Researcher: The target is a DUF7793 domain-containing protein from Chitinophagaceae: MELDTPYLHLRIKDNLLVGTYPGNLHIDLDIAHAIVRTRLSFTGGRNMPSIIMSQGVVSMDKPAREYLASEEGTLGLSASAIVVSSPFSRFLGNFFLRVNKPRKMPVKIFTDRLRAEEWLQQFIQQD

The starting antibody Fv, numbered sequentially along each chain, is: VH: QVQLVQSGAEVKKPGASVKVSCKAFGYTSTIYAIHWVRQAPGQGLEWVGWIFPLIGFTNYAQKFQGRVTMTRDTSISTAYMELSRLRSDDTAVYYCARESKNTGALKIWGQGTMVTVSS VL: DIQMTQSPSSVSASVGDRVTIACRASESIEIYVNWYQQRPGKAPQLLIYASKKLQSGVPSRFSGSGSGTDFTLTINSLQPEDFATYYCQQSFVGPTTFGGGTKLEIK

The two are predicted to dock like this:
Amino acid sequence: MELDTPYLHLRIKDNLLVGTYPGNLHIDLDIAHAIVRTRLSFTGGRNMPSIIMSQGVVSMDKPAREYLASEEGTLGLSASAIVVSSPFSRFLGNFFLRVNKPRKMPVKIFTDRLRAEEWLQQFIQQD
Amino acid sequence: QVQLVQSGAEVKKPGASVKVSCKAFGYTSTIYAIHWVRQAPGQGLEWVGWIFPLIGFTNYAQKFQGRVTMTRDTSISTAYMELSRLRSDDTAVYYCARESKNTGALKIWGQGTMVTVSS
Amino acid sequence: DIQMTQSPSSVSASVGDRVTIACRASESIEIYVNWYQQRPGKAPQLLIYASKKLQSGVPSRFSGSGSGTDFTLTINSLQPEDFATYYCQQSFVGPTTFGGGTKLEIK
């Protein structure tokens, strides 16, 4: 099952939510709100362990980063593996890791999608 | 422990609106969706929609789009469902239910609210 | 939307019997099927979630199985309190949907 929008591709595979940002994406606060609402509509509102393929993001303004790190911005996520491969995606990964360190939701940075999938197995079906 | 308590039965005429409330007791969390599910007499369960109380974001079944509005008041831990332009086939018991965290199962159900639409 | 087709629509059985209820999804929902029991005049109650996981407090005579599109609820050794209506529900994606229900009646 897949969903494609101008700012986010979503797929559920093997009990994981896989989010991929398209290339050359600039995320402002309006897009950040849309990302969260799109995710919730797609999953039917349930929390999922997630992989975020972040290399397509080329900028994200401060209000957007802070929103996505907030309680509202993490709705529908039970854990987040952030796959980084560009300098900016690495910056974003480190931002979310630092901000979430005292933490409500597990967040971890990976350079390899397979390692991210392995780490997320522990969060599947945990009610 | 956690309990959903709904408003009382309603009798309405065709063309009217009804607003059903669903109050959470014991534990209130705004990060779980509250679902609304109805059941006409002798019939099965029909999903109406959900609301995420934290952000007020809603999702409605296509059949009800344009006639249903779901709202909340987080200060009193209460969700609402309003259905307008009522017709006789809207006669049903309306349930609210809270979604479970990772699976989307509806673990906690209100007692139901009978809405009768008759001329 | 994902359609859930539940069968049979009704079944008559005796105390002590084994009953199996089937639910088919119109497309793969992996393991995201949940099962509910509804006694007359009462709200539904969750029995099984994620295809096979028993909700707390549910007797072990209830079991669930399946993945993908085909799912079953099995009740071993029916008890008098098990005569009720049973629903499946998909919670995989988008608008959640219910099966049409299976009414289990005493023979």

Modeller: All structures and binding effects here are computed, not measured.

Researcher: What do VH L54N and VL Y32V do?

Modeller: The predicted effect is strongly negative against the start, our reference. VH L54 rests on target E71, E72 and L75, while VL Y32 hydrogen-bonds to target N15 and lies against R46. Losing that packing may matter, but the variant has no reliable pose.

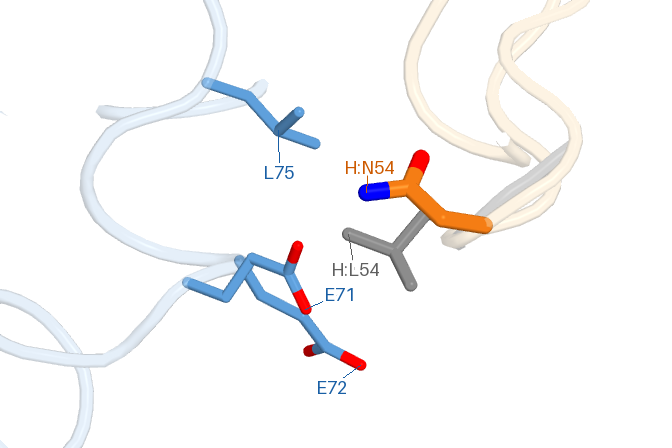
VH L54N is overlaid on the reference pose near target E71, E72 and L75, with the old side chain gray, the new orange and the target blue. Each close-up shows one of several predicted models, with close polar atoms joined by dashes; the text follows the consensus of the predictions, so the two can differ.

Researcher: And VH F57L with VH K101Q?

Modeller: That scores far below the reference. VH F57 covers target R37 and L40, and VH K101 bonds backbone to backbone with target N47. Leucine may cover that helix less well than a ring, though the new contacts are uncertain.

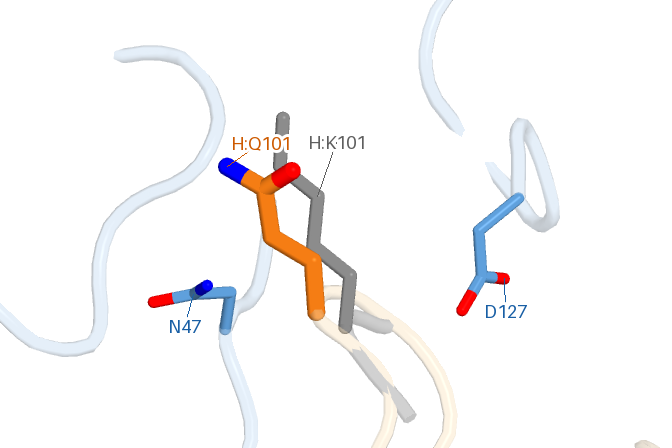
VH K101Q is shown with target N47 and D127.

Researcher: What about VH L54N with VL G94Y?

Modeller: A large predicted loss, with no dependable pose. In the reference, VL G94 shares a backbone hydrogen bond with target F42. Tyrosine could crowd that close approach, while asparagine at VH 54 gives up nonpolar surface.

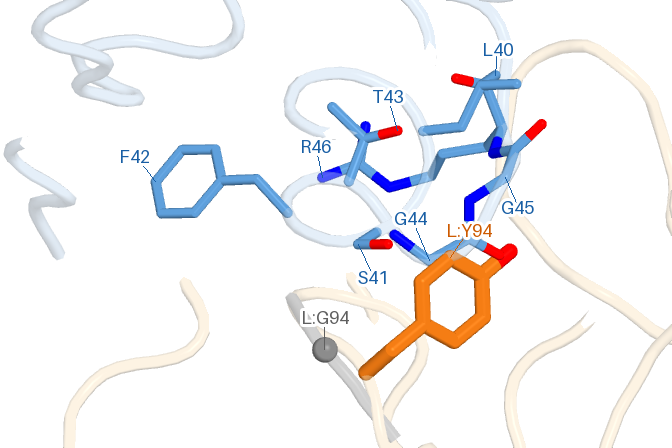
VL G94Y is overlaid on the reference pose beside target L40 through R46.

Researcher: Suppose VH L54G comes with VL E30L and S91Y?

Modeller: This is computed to be highly unfavorable. Glycine removes the VH 54 side chain, and leucine cannot reproduce the VL E30 hydrogen bonds to the target backbone at D14 and N15. Tyrosine might also disturb the VL S91 backbone bond to target R46, but the pose is unresolved.

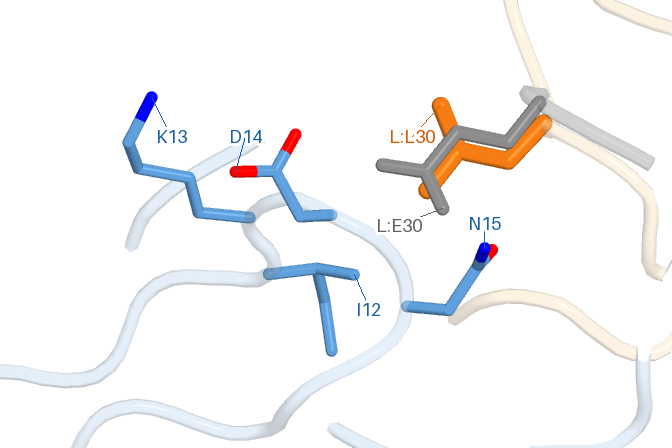
VL E30L appears beside target I12 through N15.

Researcher: How do VL Y32D, A50D and F92A fare?

Modeller: The variant is expected to be a much weaker binder, and its placement is unclear. It loses the rings lying against target N15 and R46, and M1 and I12, which may be costly. VL A50 only grazes target Q125 in the reference.

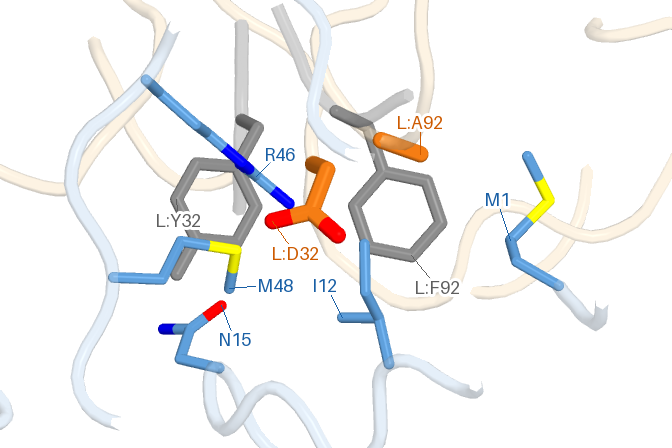
VL F92A and Y32D are shown with target M1, I12, N15 and R46.

Researcher: And VH K101Y with VL F92Y?

Modeller: The predicted effect is neutral, so the reference stays. VH Y101 keeps the backbone bond to target N47 and adds contacts with N47, L77 and S78. VL Y92 retains target I12 and R46 but loses M1. Elsewhere, VH N59 gains a bond to target S41 and VH S100 loses its bond to D127, so the changes may cancel.

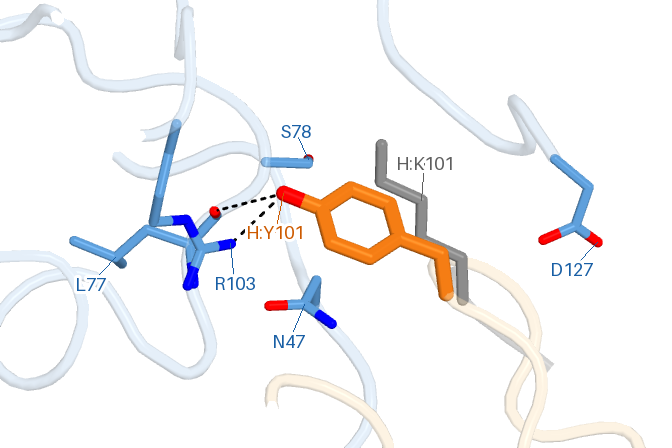
VH K101Y appears with target N47, L77 and S78.

Researcher: What happens with VH L54N and T103Q?

Modeller: They score far below the reference, without a trustworthy pose. Longer glutamine may not preserve the VH T103 hydrogen bond to target D127. Every variant replacing VH L54 fares badly, suggesting that leucine matters, although none changes it alone.

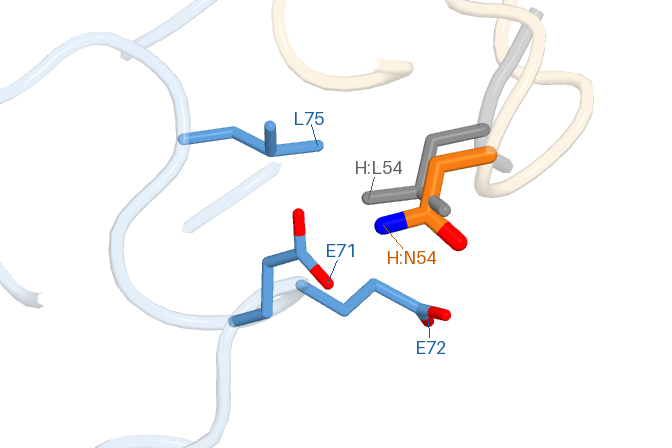
VH L54N is shown beside target E71, E72 and L75.

Researcher: What of VH H35Y with VL Y32W and F92R?

Modeller: The predicted loss is large. VH H35 only skims target G44, so tyrosine may lack room, as may tryptophan at VL 32. Arginine at VL 92 would bring charge near target I12 and R46. With no settled pose, these remain guesses.

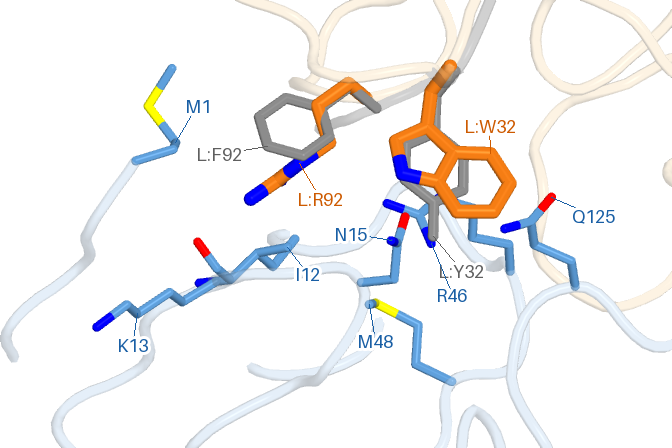
VL F92R and Y32W are overlaid on the reference pose near target M1, I12, N15 and R46.

Researcher: And VH N59F with VL G94R?

Modeller: The pair is computed to be very unfavorable, and cannot be placed reliably. VH N59 hardly reaches target S41, whereas VL G94 bonds to the target's F42 backbone. Both bulky replacements of this glycine accompany large losses, hinting at limited space.

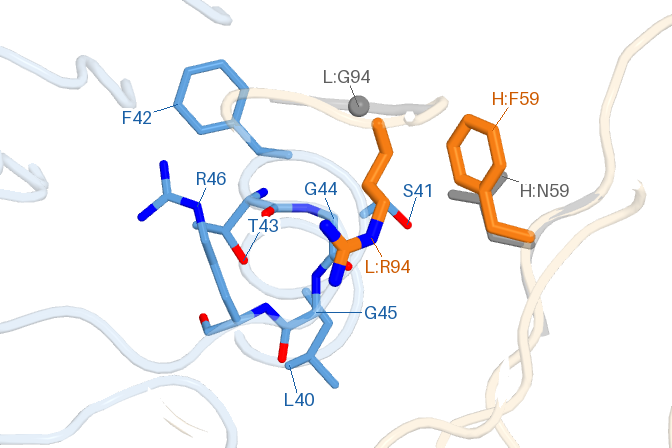
VL G94R and VH N59F are overlaid on the reference pose near target L40 through R46.

Researcher: How about VH K101Q with VL Y32N?

Modeller: A predicted gain, making this the reference. VL N32 trades the ring's contacts for a hydrogen bond to target R46, plausibly because an amide oxygen suits arginine. VH Q101 loses the bond to target N47 and just brushes Q126 and D127. VH W50 gains target G45, VH N102 bonds to the target's F123 backbone, and VL I31 leaves target Q125. Neither replacement earns sole credit.

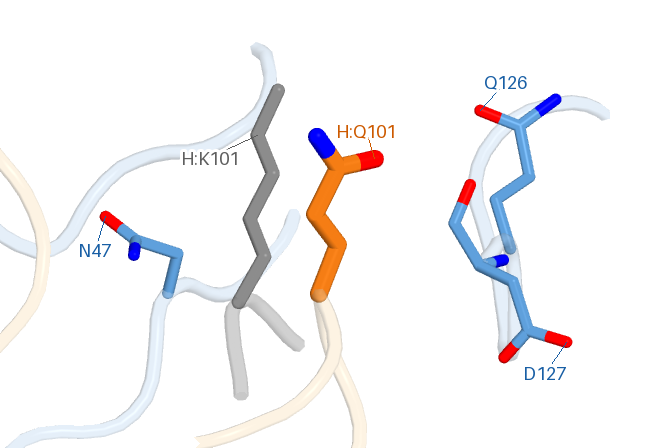
VH K101Q appears with target N47, Q126 and D127.

Researcher: What do VH F52Y and VL K53R do?

Modeller: They score above the reference and are carried forward. VH Y52 still sits on target L40, G45 and L75, and VL R53 on target Q125. Apart from VL E27 picking up target M1, the contacts offer little explanation.

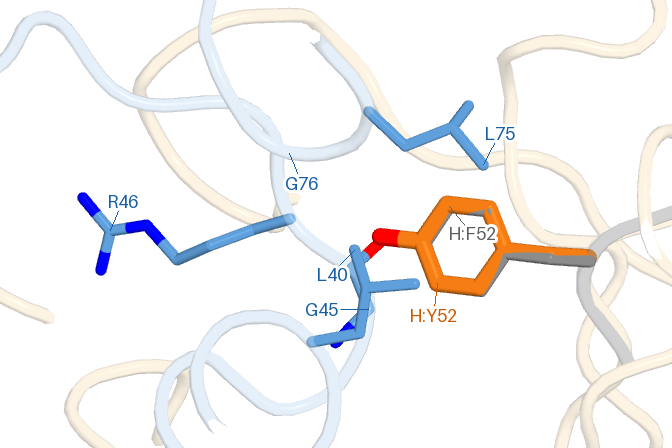
VH F52Y is shown with target L40, G45 and L75.

Researcher: And VH W50Y with VH Q101Y?

Modeller: The predicted effect is negative. VH W50 spans target L40, S41, G44 and G45 and bonds to the G44 backbone. Tyrosine bonds to the L40 backbone instead and covers only the glycines, so reduced coverage may be responsible. VH Y101 finds no lasting contact.

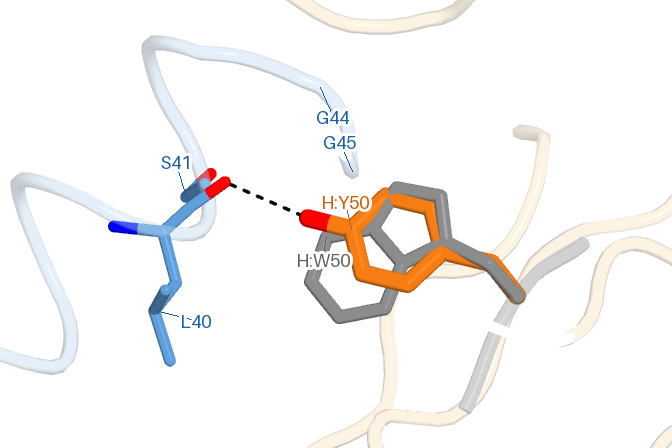
VH W50Y appears beside target L40, S41, G44 and G45.

Researcher: What about VH A33V with VL E30S and I31N?

Modeller: That is expected to be a weaker binder. VH 33 stays against target G45. VL S30 bonds to target N15, and VL N31 swaps packing on N15 for bonds to N15 and D127. Perhaps these cannot repay losing the VL E30 contacts with target K13 and the D14 backbone, even though a repulsion from D14 disappears.

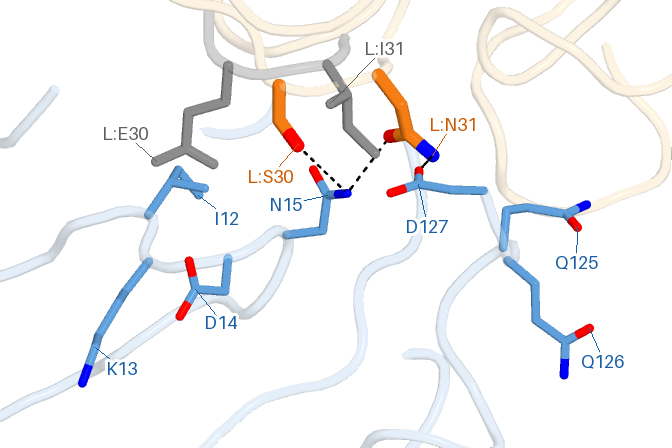
VL E30S and I31N are shown with target K13, D14, N15 and D127.

Researcher: And VH W50K and Y52Q with VL E30W?

Modeller: It scores below the reference. VH K50 keeps only the bond to target G44, and VH Q52 only the contact with target L75. VL W30 lies on target D14, N15 and I124 but loses the backbone bond. Other contacts shift both ways; lost aromatic packing over target L40 and G45 is a plausible cause.

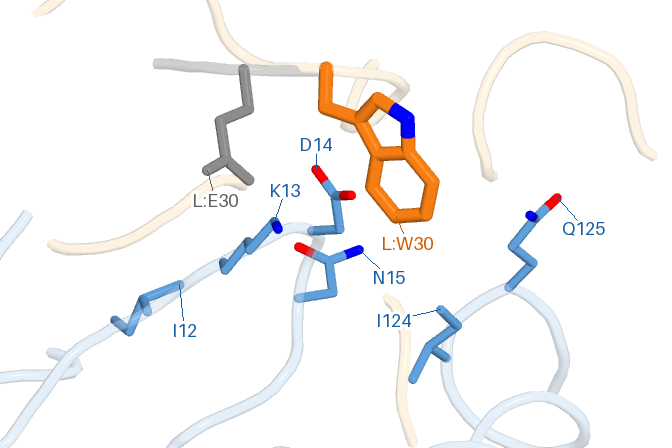
VL E30W appears with target D14, N15 and I124.

Researcher: How do VH Y32Q and S100Q fare?

Modeller: The predicted effect is strongly negative. Before and after, VH 32 scarcely meets target N47 and VH 100 has no stable partner, so the contacts do not explain it.

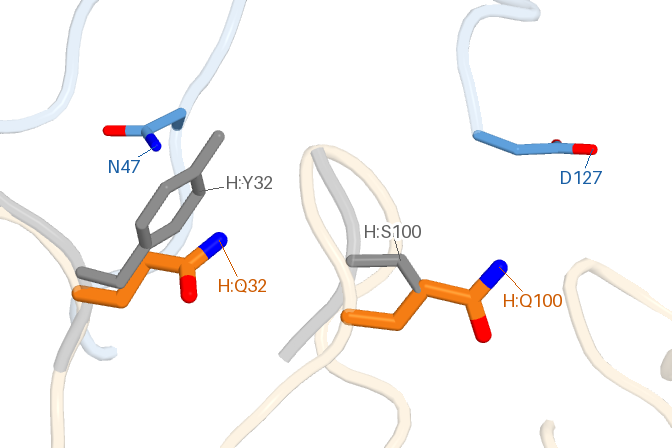
VH Y32Q and S100Q are shown with target N47 and D127.

Researcher: What about VH F57D and G104D?

Modeller: A large predicted loss, with no clear pose. Aspartate probably substitutes poorly for a ring on target L40, despite R37 nearby. VH G104 lightly touches target R46 and may have little room for a side chain.

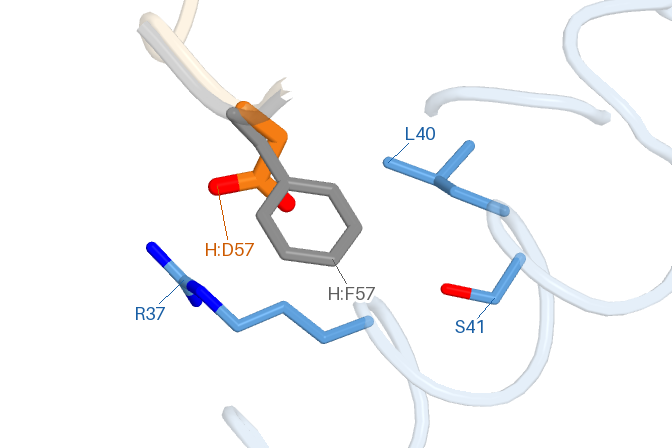
VH F57D is overlaid on the reference pose near target R37, L40 and S41.

Researcher: And VH T103N with VL I31N and R53T?

Modeller: This is computed to be favorable and becomes the reference. VL N31 turns packing on target N15 into a hydrogen bond. VL T53 largely withdraws from target Q125 as VL Y49 settles against it, and VH N103 only grazes target R46 and N47. Small polar residues may suit this region, but VL I31N also occurs in a losing variant, so credit stays shared.

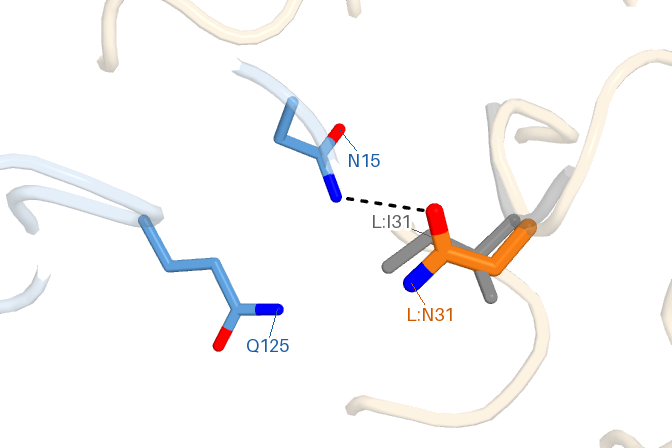
VL I31N appears with target N15 and Q125.

Researcher: Which design is best overall?

Modeller: This last reference, predicted to score far above the start. It carries VH F52Y, K101Q and T103N with VL I31N, Y32N and K53T: VH: QVQLVQSGAEVKKPGASVKVSCKAFGYTSTIYAIHWVRQAPGQGLEWVGWIYPLIGFTNYAQKFQGRVTMTRDTSISTAYMELSRLRSDDTAVYYCARESQNNGALKIWGQGTMVTVSS VL: DIQMTQSPSSVSASVGDRVTIACRASESIENNVNWYQQRPGKAPQLLIYASKTLQSGVPSRFSGSGSGTDFTLTINSLQPEDFATYYCQQSFVGPTTFGGGTKLEIK

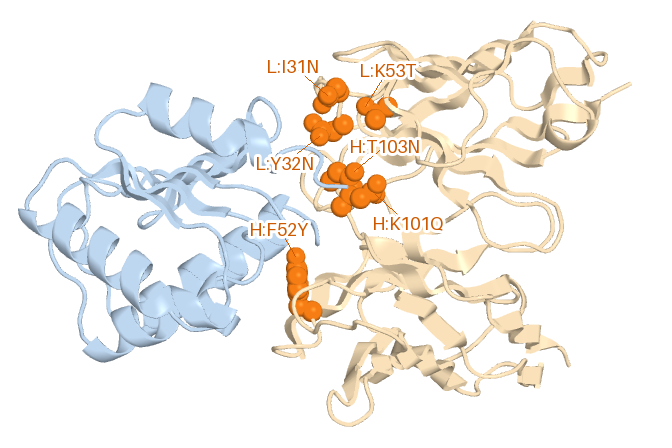
The final complex shows the target pale blue, the binder pale orange and the changed side chains as orange spheres.

Researcher: What does this target want from a binder?

Modeller: The predictions favor aromatic VH W50, Y52 and F57 over target R37, L40, G44 and G45, with aliphatic VH I31, L54 and I55 around target L75. They favor a ring at VL 92 beside VL V93 on target I12, and glycine at VL 94 against the target's F42 backbone. The polar patch appears to suit hydrogen-bonding side chains: VL E30 at the target's D14 backbone, VL N31 at target N15 and VL N32 at target R46.

They argue against shrinking or charging the aromatic positions, replacing VH L54, enlarging VL G94, or assuming that VH Y32 and S100 are free to change. Since every variant combines replacements, each preference remains an inference.